Side-chain replacements in a minibinder directed at a Nudix hydrolase domain

The target was a Nudix hydrolase domain-containing protein from Bacillales.

Target sequence: MGYIEDLRALVGTRALILTGVTVLVIDQNSRFLMVQSDKLWKLPGGFIELGESAEEACRREILEETGINIGNLQLIGVFSGKDYFTKLPNGDEYFPVNIAYVTEEILSGDLKPDDIEIQKVQFFKWSSFPKDLTERDRQIFQSFIENLILEGRKGLK

Starting minibinder sequence: DDDEEEEIREEVYAKLDELIVLLRRFQRVRADDDGDEDEERRLKKRIEKVMEQIYKKMENNKDVFDDDDYKDFNPVNFKELMFYIIQ

Co-folded model of the target and the binder:
Amino acid sequence: MGYIEDLRALVGTRALILTGVTVLVIDQNSRFLMVQSDKLWKLPGGFIELGESAEEACRREILEETGINIGNLQLIGVFSGKDYFTKLPNGDEYFPVNIAYVTEEILSGDLKPDDIEIQKVQFFKWSSFPKDLTERDRQIFQSFIENLILEGRKGLK
Amino acid sequence: DDDEEEEIREEVYAKLDELIVLLRRFQRVRADDDGDEDEERRLKKRIEKVMEQIYKKMENNKDVFDDDDYKDFNPVNFKELMFYIIQ
Repeated sequence: MGYIEDLRALVGTRALILTGVTVLVIDQNSRFLMVQSDKLWKLPGGFIELGESAEEACRREILEETGINIGNLQLIGVFSGKDYFTKLPNGDEYFPVNIAYVTEEILSGDLKPDDIEIQKVQFFKWSSFPKDLTERDRQIFQSFIENLILEGRKGLK
Repeated sequence: DDDEEEEIREEVYAKLDELIVLLRRFQRVRADDDGDEDEERRLKKRIEKVMEQIYKKMENNKDVFDDDDYKDFNPVNFKELMFYIIQ
């Protein structure tokens, strides 16, 4: 039993603040890793468990969902607030605090979905992103791209 | 027409894909203290050219990129992206 399941047993469906991670994994061809659950493509990630650092949660979730081991992580930002409120089909409510990271380091493993919650895993070029991304994932990618352009422009001077 | 508009969007998206590749490579070359100064200079010129090409194509085809039906095809807001490109 996990931390969140234990907490729900005590508090029911009441709104919680829950902390999670999302990872933008970029391969050598500048493609971005996505996972599919219930026909919806999204960036991989999940909730932080008791005792984990955010970075440990990133590595655990990517390995669990996609079968690969990743290396160094760099922070993109923190995505939270009322616009990210979530109500699950079972009635559970939460306000996420989502910590987004990027990595270019794919260390080992073969890309494979977990086949429990995640049915497909795939790298996408920017031009081929699924059209129905969540607003959170759009903002994570937007923040990454904006910073990439800003840092590039500093170098052009 | 619809075929012409789609070609315009596809051309811009291809250049945006290339821009990401160039910017990531530029970042790596610049971060390396022993980095190749000739490669850095070549990347700088190519990045500037690609950014100019994107800007001109979008500016000359504003009606294509302001169309609400197609604005969500790319996860990045085009108007905000252009702000960063022309800075």

All structures and binding outcomes described here were computational predictions rather than measurements.

The first design carried D72N in the binder's third helix, where Asp72 only grazed the target's Lys131 and Arg138. The replacement was predicted to stabilize the complex, and this design became the current lead. In a shifted pose, Asn72 hydrogen-bonded to target Arg138 and, through its own backbone, to target Gln142. An amide can both donate and accept hydrogen bonds, which may have suited this site better than a carboxylate.

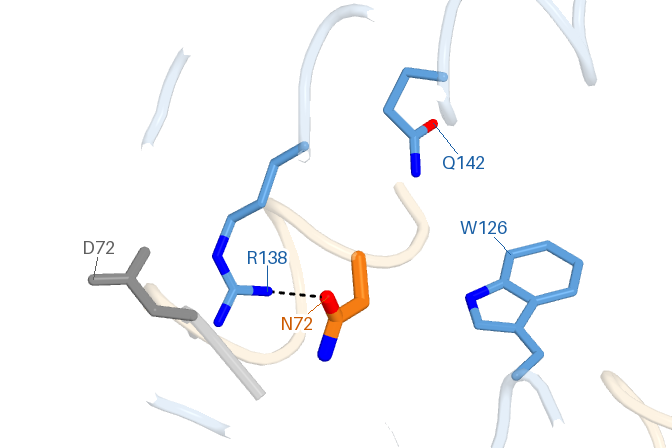
D72N, with the old side chain in gray, the new one in orange, and target Trp126, Arg138 and Gln142 in blue. The close-ups each come from a single predicted structure, whose polar contacts are dashed; the text counts only contacts that most of the models share.

The next design combined Q27H in the first helix with N77F and F78L in the fourth. Gln27 had hydrogen-bonded to target Glu151, Asn77 had lacked a lasting partner, and Phe78 had brushed target Gln142 and Ile145. Together the replacements were predicted to stabilize the complex, and all were kept. His27 lay against target Leu148 and Glu151, bonding to the former's backbone, while Phe77 covered target Gln142, Ile145 and Glu146. Leu78 made no persistent contact. Burying an aromatic ring against the target helix plausibly helped, although its share was not isolated.

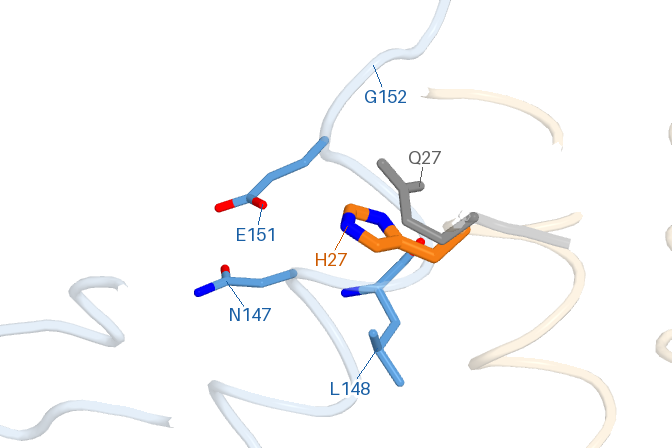
Q27H beside target Asn147, Leu148, Glu151 and Gly152.

Y13E and L81F were then introduced together. Tyr13, in the first helix, had rested on target Ser127, and Leu81, in the fourth, on target Ile145, Glu146 and Ile149. A large destabilization was predicted, so the current lead stood. The binder could not be placed reliably, leaving its contacts unknown. A bulkier ring may have crowded the target helix, or the added charge may have been poorly tolerated.

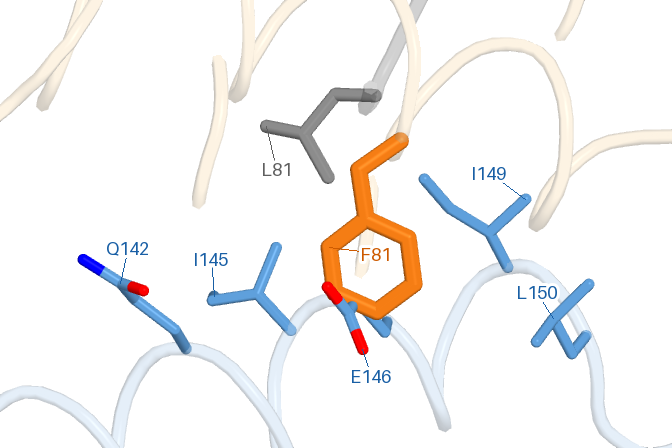
L81F with target Ile145, Glu146 and Ile149 and their neighbours.

F77Y added a hydroxyl to the binder ring that lay across target Gln142, Ile145 and Glu146. It was predicted to destabilize the complex and was dropped. Tyr77 hydrogen-bonded to Glu146 but no longer touched Gln142 or Ile145. Satisfying the hydroxyl apparently drew the ring away from more valuable packing.

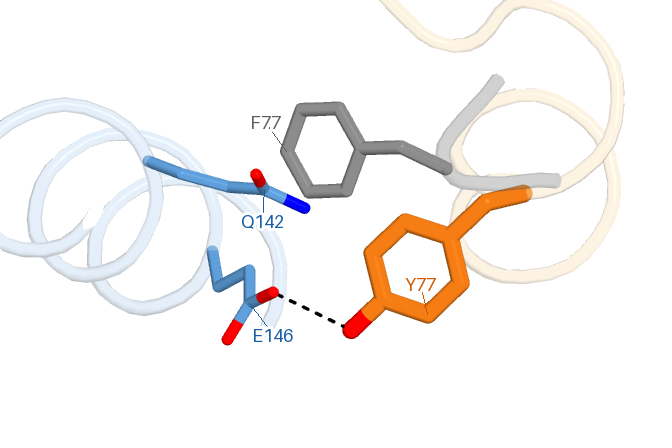
F77Y near target Gln142 and Glu146.

Another design joined Y13K, E37P and Y84M. Tyr13 had contacted target Ser127, Glu37 in the second helix had formed a salt bridge with target Lys154, and Tyr84 in the fourth had leaned on target Leu150. The prediction was a destabilized complex, and the set was discarded. The binder sat differently, with Lys13 against target Arg153 and Leu156, Met84 against target Trp126, Phe129 and Phe141, and Pro37 disengaged. Proline removed the salt bridge and may have distorted its helix, but the effects could not be separated.

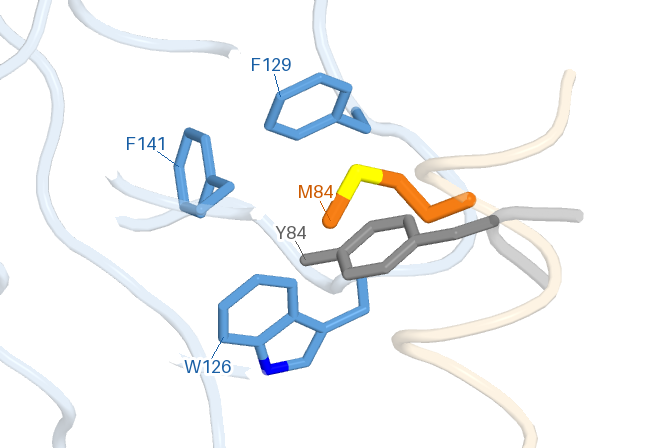
Y84M with target Trp126, Phe129 and Phe141.

R24L, M51Q and N72T followed. In the first helix, Arg24 had touched target Ile26, hydrogen-bonded to Ser30 and the Asp27 backbone, and paired with Glu104. Met51, in the second helix, had skimmed target Ile149, while Asn72 by now bonded to target Trp126, Phe129 and Arg138. Predicted stability was essentially unchanged, and the current lead was retained. Leu24 nestled against target Ile26, Ser30 and Leu148, Gln51 had no regular partner, and Thr72 kept only the bond from its backbone to Trp126. Better packing at one site may have offset lost hydrogen bonds at another.

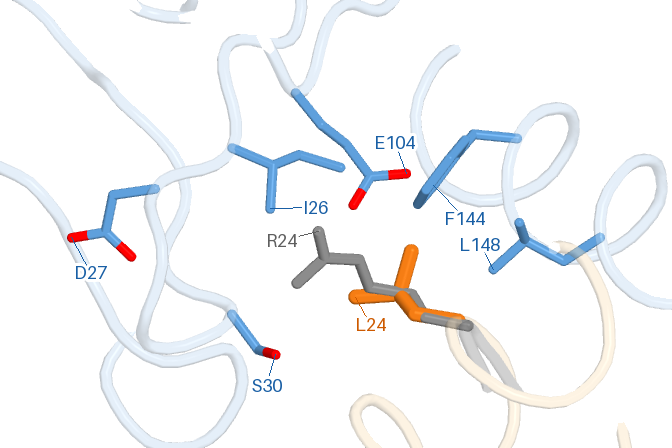
R24L among target Ile26, Asp27, Ser30, Glu104 and Leu148.

D17M, L23T and F73M altered the first helix and a loop of the binder. Asp17 had touched target Lys125 and hydrogen-bonded to the side chain and backbone of Ser127. Leu23 had lain against target Ile145, Leu148 and Ile149, and Phe73 had scarcely reached target Trp126. This combination was predicted to destabilize the complex severely and was rejected. No dependable pose emerged. Methionine cannot reproduce the aspartate's hydrogen bonds, and threonine offers less nonpolar surface than leucine, so either could have contributed.

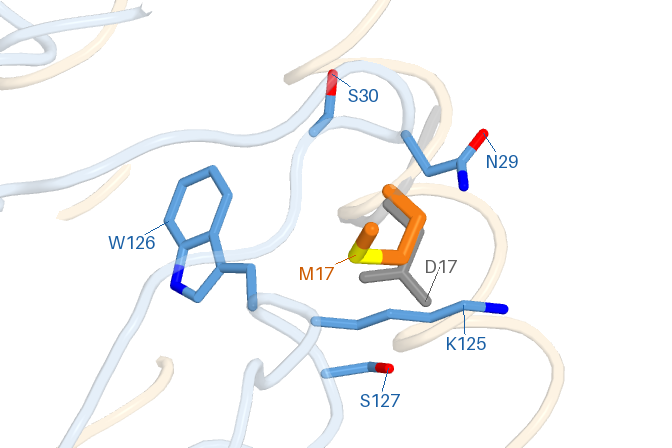
D17M with target Lys125, Trp126 and Ser127.

Y13F, D17L and Y84F changed the binder's Tyr13 and Asp17, both at target Ser127, and its Tyr84, at target Leu150. The predicted destabilization was again large, and none was adopted. With no trustworthy pose, new contacts could not be assigned. Both designs that made position 17 hydrophobic had fared badly, suggesting that its hydrogen bonds anchored the binder, though Asp17 was never replaced alone.

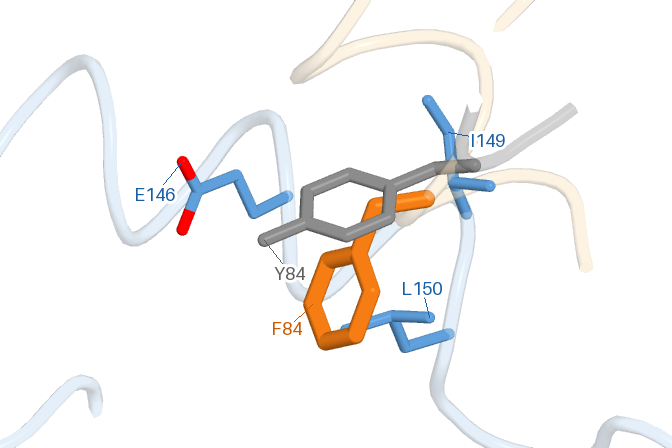
Y84F with target Glu146, Ile149 and Leu150.

R24L and Y84M were next paired, replacing the arginine that bridged to target Glu104 and the tyrosine on target Leu150. Predicted to stabilize the complex, this design became the current lead. Leu24 again met target Ile26, Ser30 and Leu148, and Met84 reached target Glu146 as well as Leu150. Leucine may have suited the partly hydrophobic surroundings, and flexible methionine may have fitted the helix more closely. The earlier outcomes with these replacements probably owed something to their companions.

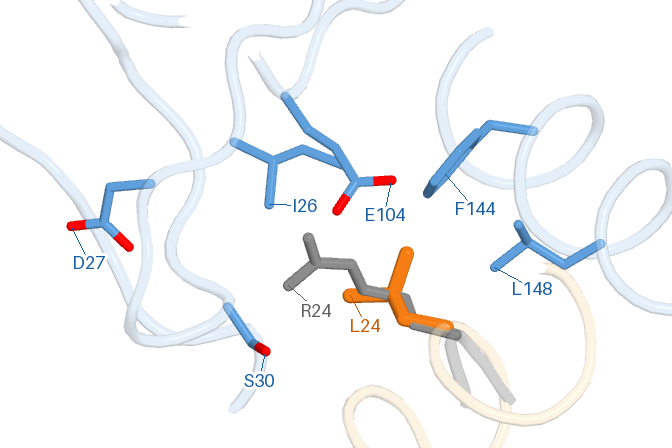
R24L with target Ile26, Ser30, Glu104, Phe144 and Leu148.

The following design carried R28V and K71Y. Arg28, in the first helix, had formed a salt bridge with target Glu104, and Lys71, in the third, had lain along target Arg138, bonding to it through its own backbone. The complex was predicted to be about as stable as before, and neither was kept. Val28 lost steady contact, Tyr71 turned to target Lys131, and the binder's Asn72 lost its bond to Arg138. The salt bridge thus seemed dispensable, unless the tyrosine compensated.

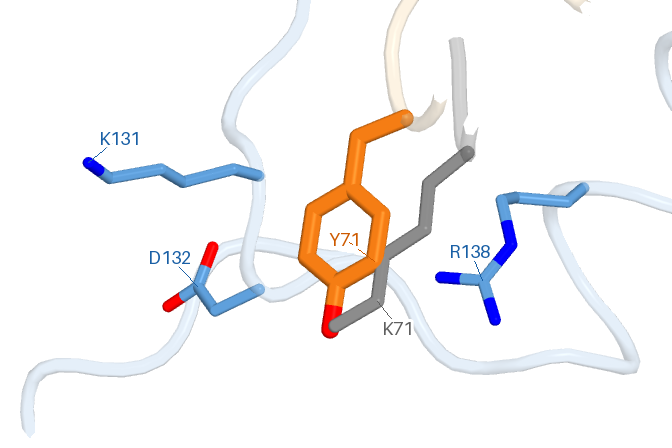
K71Y near target Lys131, Asp132 and Arg138.

K71R alone preserved the charge of the lysine beside target Arg138. It made no appreciable difference to predicted stability, so Lys71 remained. Arg71 hydrogen-bonded to the target backbone at Lys131 and Leu133, but repulsion from nearby Arg138 may have cancelled that benefit.

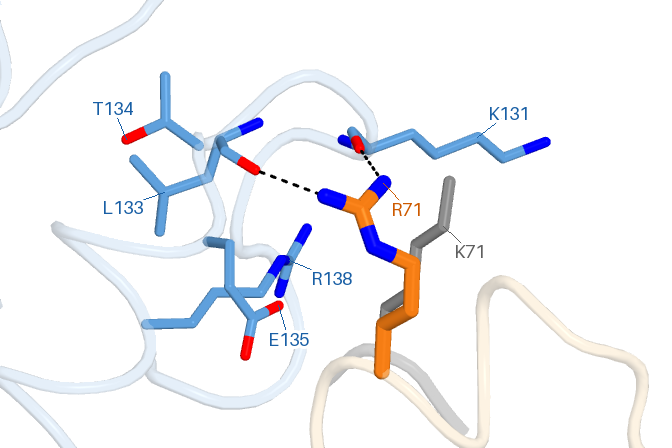
K71R with target Lys131, Leu133 and Arg138.

L16Q, R28K and L81V were made together. Leu16, in the first helix, had rested on target Trp126, Arg28 had paired with target Glu104, and Leu81 had spanned target Ile145, Glu146 and Ile149. These replacements were predicted to destabilize the complex and were set aside. Gln16 touched Trp126 and Ser127 of the target, and Lys28 preserved the salt bridge, but Val81 reached only Ile149, and the binder's Met84 lost Glu146. The shorter valine probably left the interface underfilled.

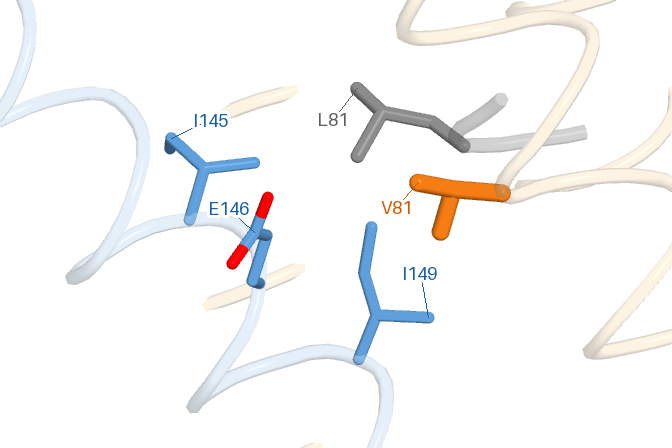
L81V facing target Ile145, Glu146 and Ile149.

L16Q was then made by itself, replacing the leucine on target Trp126. Its predicted effect was neutral, and the current lead kept Leu16. Gln16 lay against target Trp126 and Ser127, evidently long enough to maintain the packing. The preceding loss therefore more likely came from L81V, since R28K had conserved its interaction.

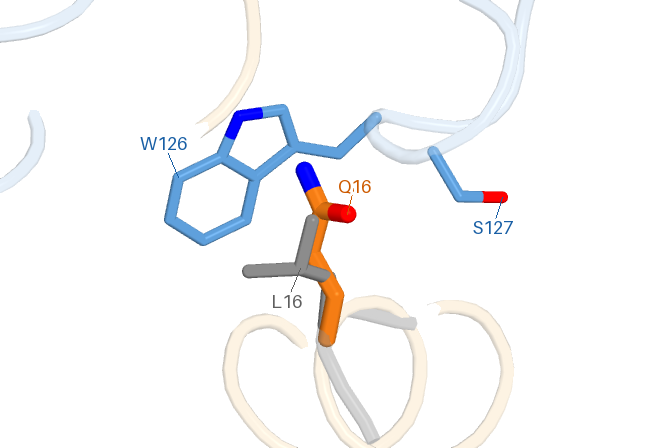
L16Q beside target Trp126 and Ser127.

H27A, F77D and I85V each reduced a binder side chain facing the target helix. His27 had touched target Leu148, Phe77 had covered target Gln142, Ile145 and Glu146, and Ile85 had met target Ile149. Destabilization was predicted, and the current lead stayed. Val85 still reached Ile149, but Ala27 and Asp77 made only glancing contacts, and the binder's Leu81 lost Ile145. Reduced packing was the likely cause, perhaps worsened by placing a carboxylate near Glu146.

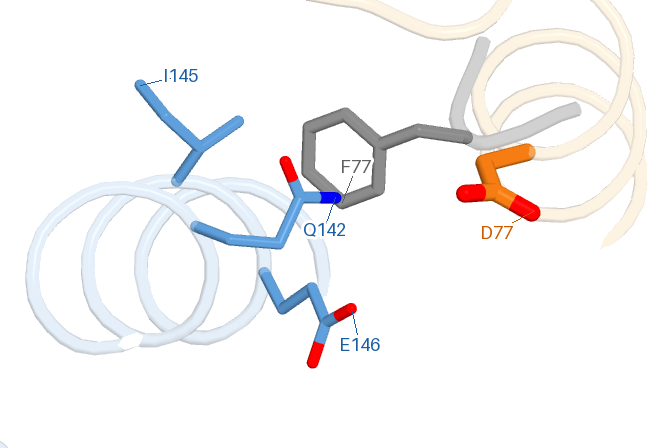
F77D with target Gln142, Ile145 and Glu146.

Y13K, I20L and A31M all fell in the first helix. Tyr13 had touched target Ser127, Ile20 had sat against target Phe32 and Trp126, and Ala31 had made no lasting contact. The set was predicted to stabilize the complex and was carried forward. Lys13 stayed on Ser127, Leu20 added target Ser30 to its partners, and Met31 reached target Glu151. Broader packing along the helix may explain the gain, though no single replacement could be credited.

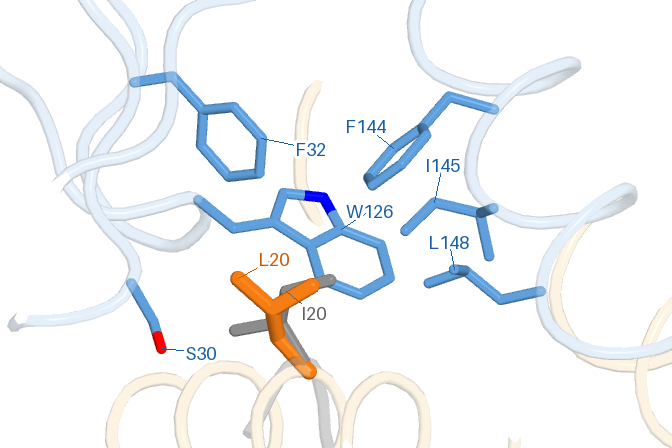
I20L among target Ser30, Phe32 and Trp126.

This design was the best overall, predicted to form a far more stable complex than the starting minibinder. It carried Y13K, I20L, R24L, Q27H, A31M, D72N, N77F, F78L and Y84M.

Final sequence: DDDEEEEIREEVKAKLDELLVLLLRFHRVRMDDDGDEDEERRLKKRIEKVMEQIYKKMENNKDVFDDDDYKNFNPVFLKELMFMIIQ

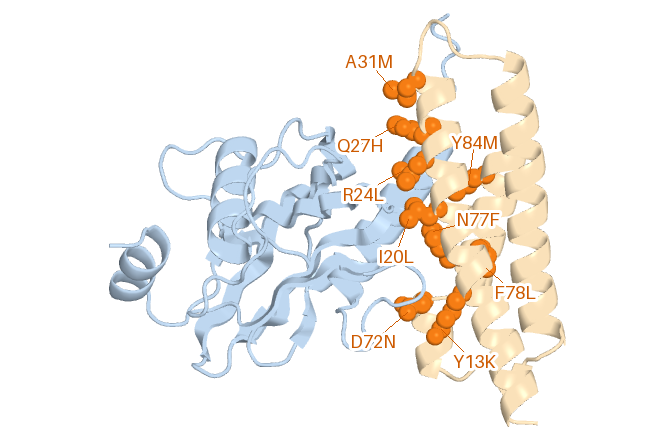
The whole final complex, with the target in pale blue, the binder in pale orange, and side chains that differ from the start as orange spheres.

Overall, the predictions favored generous nonpolar coverage of the target helix from Gln142 to Leu150, supplied by the binder's Leu23, Leu24, Phe77, Leu81, Met84 and Ile85, with His27 alongside. They also favored leucines at binder positions 19 and 20 against target Trp126, and polar anchors nearby: Asp17 for target Ser127, and Asn72 for target Trp126, Phe129 and Arg138. Binder positions 16, 28 and 71 were more tolerant. The predictions disfavored tyrosine at position 77 and, less certainly because the replacements came in groups, aspartate at 77, a smaller or bulkier residue at 81, hydrophobic residues at 17, threonine at 23, glutamate at 13 and proline in the second helix.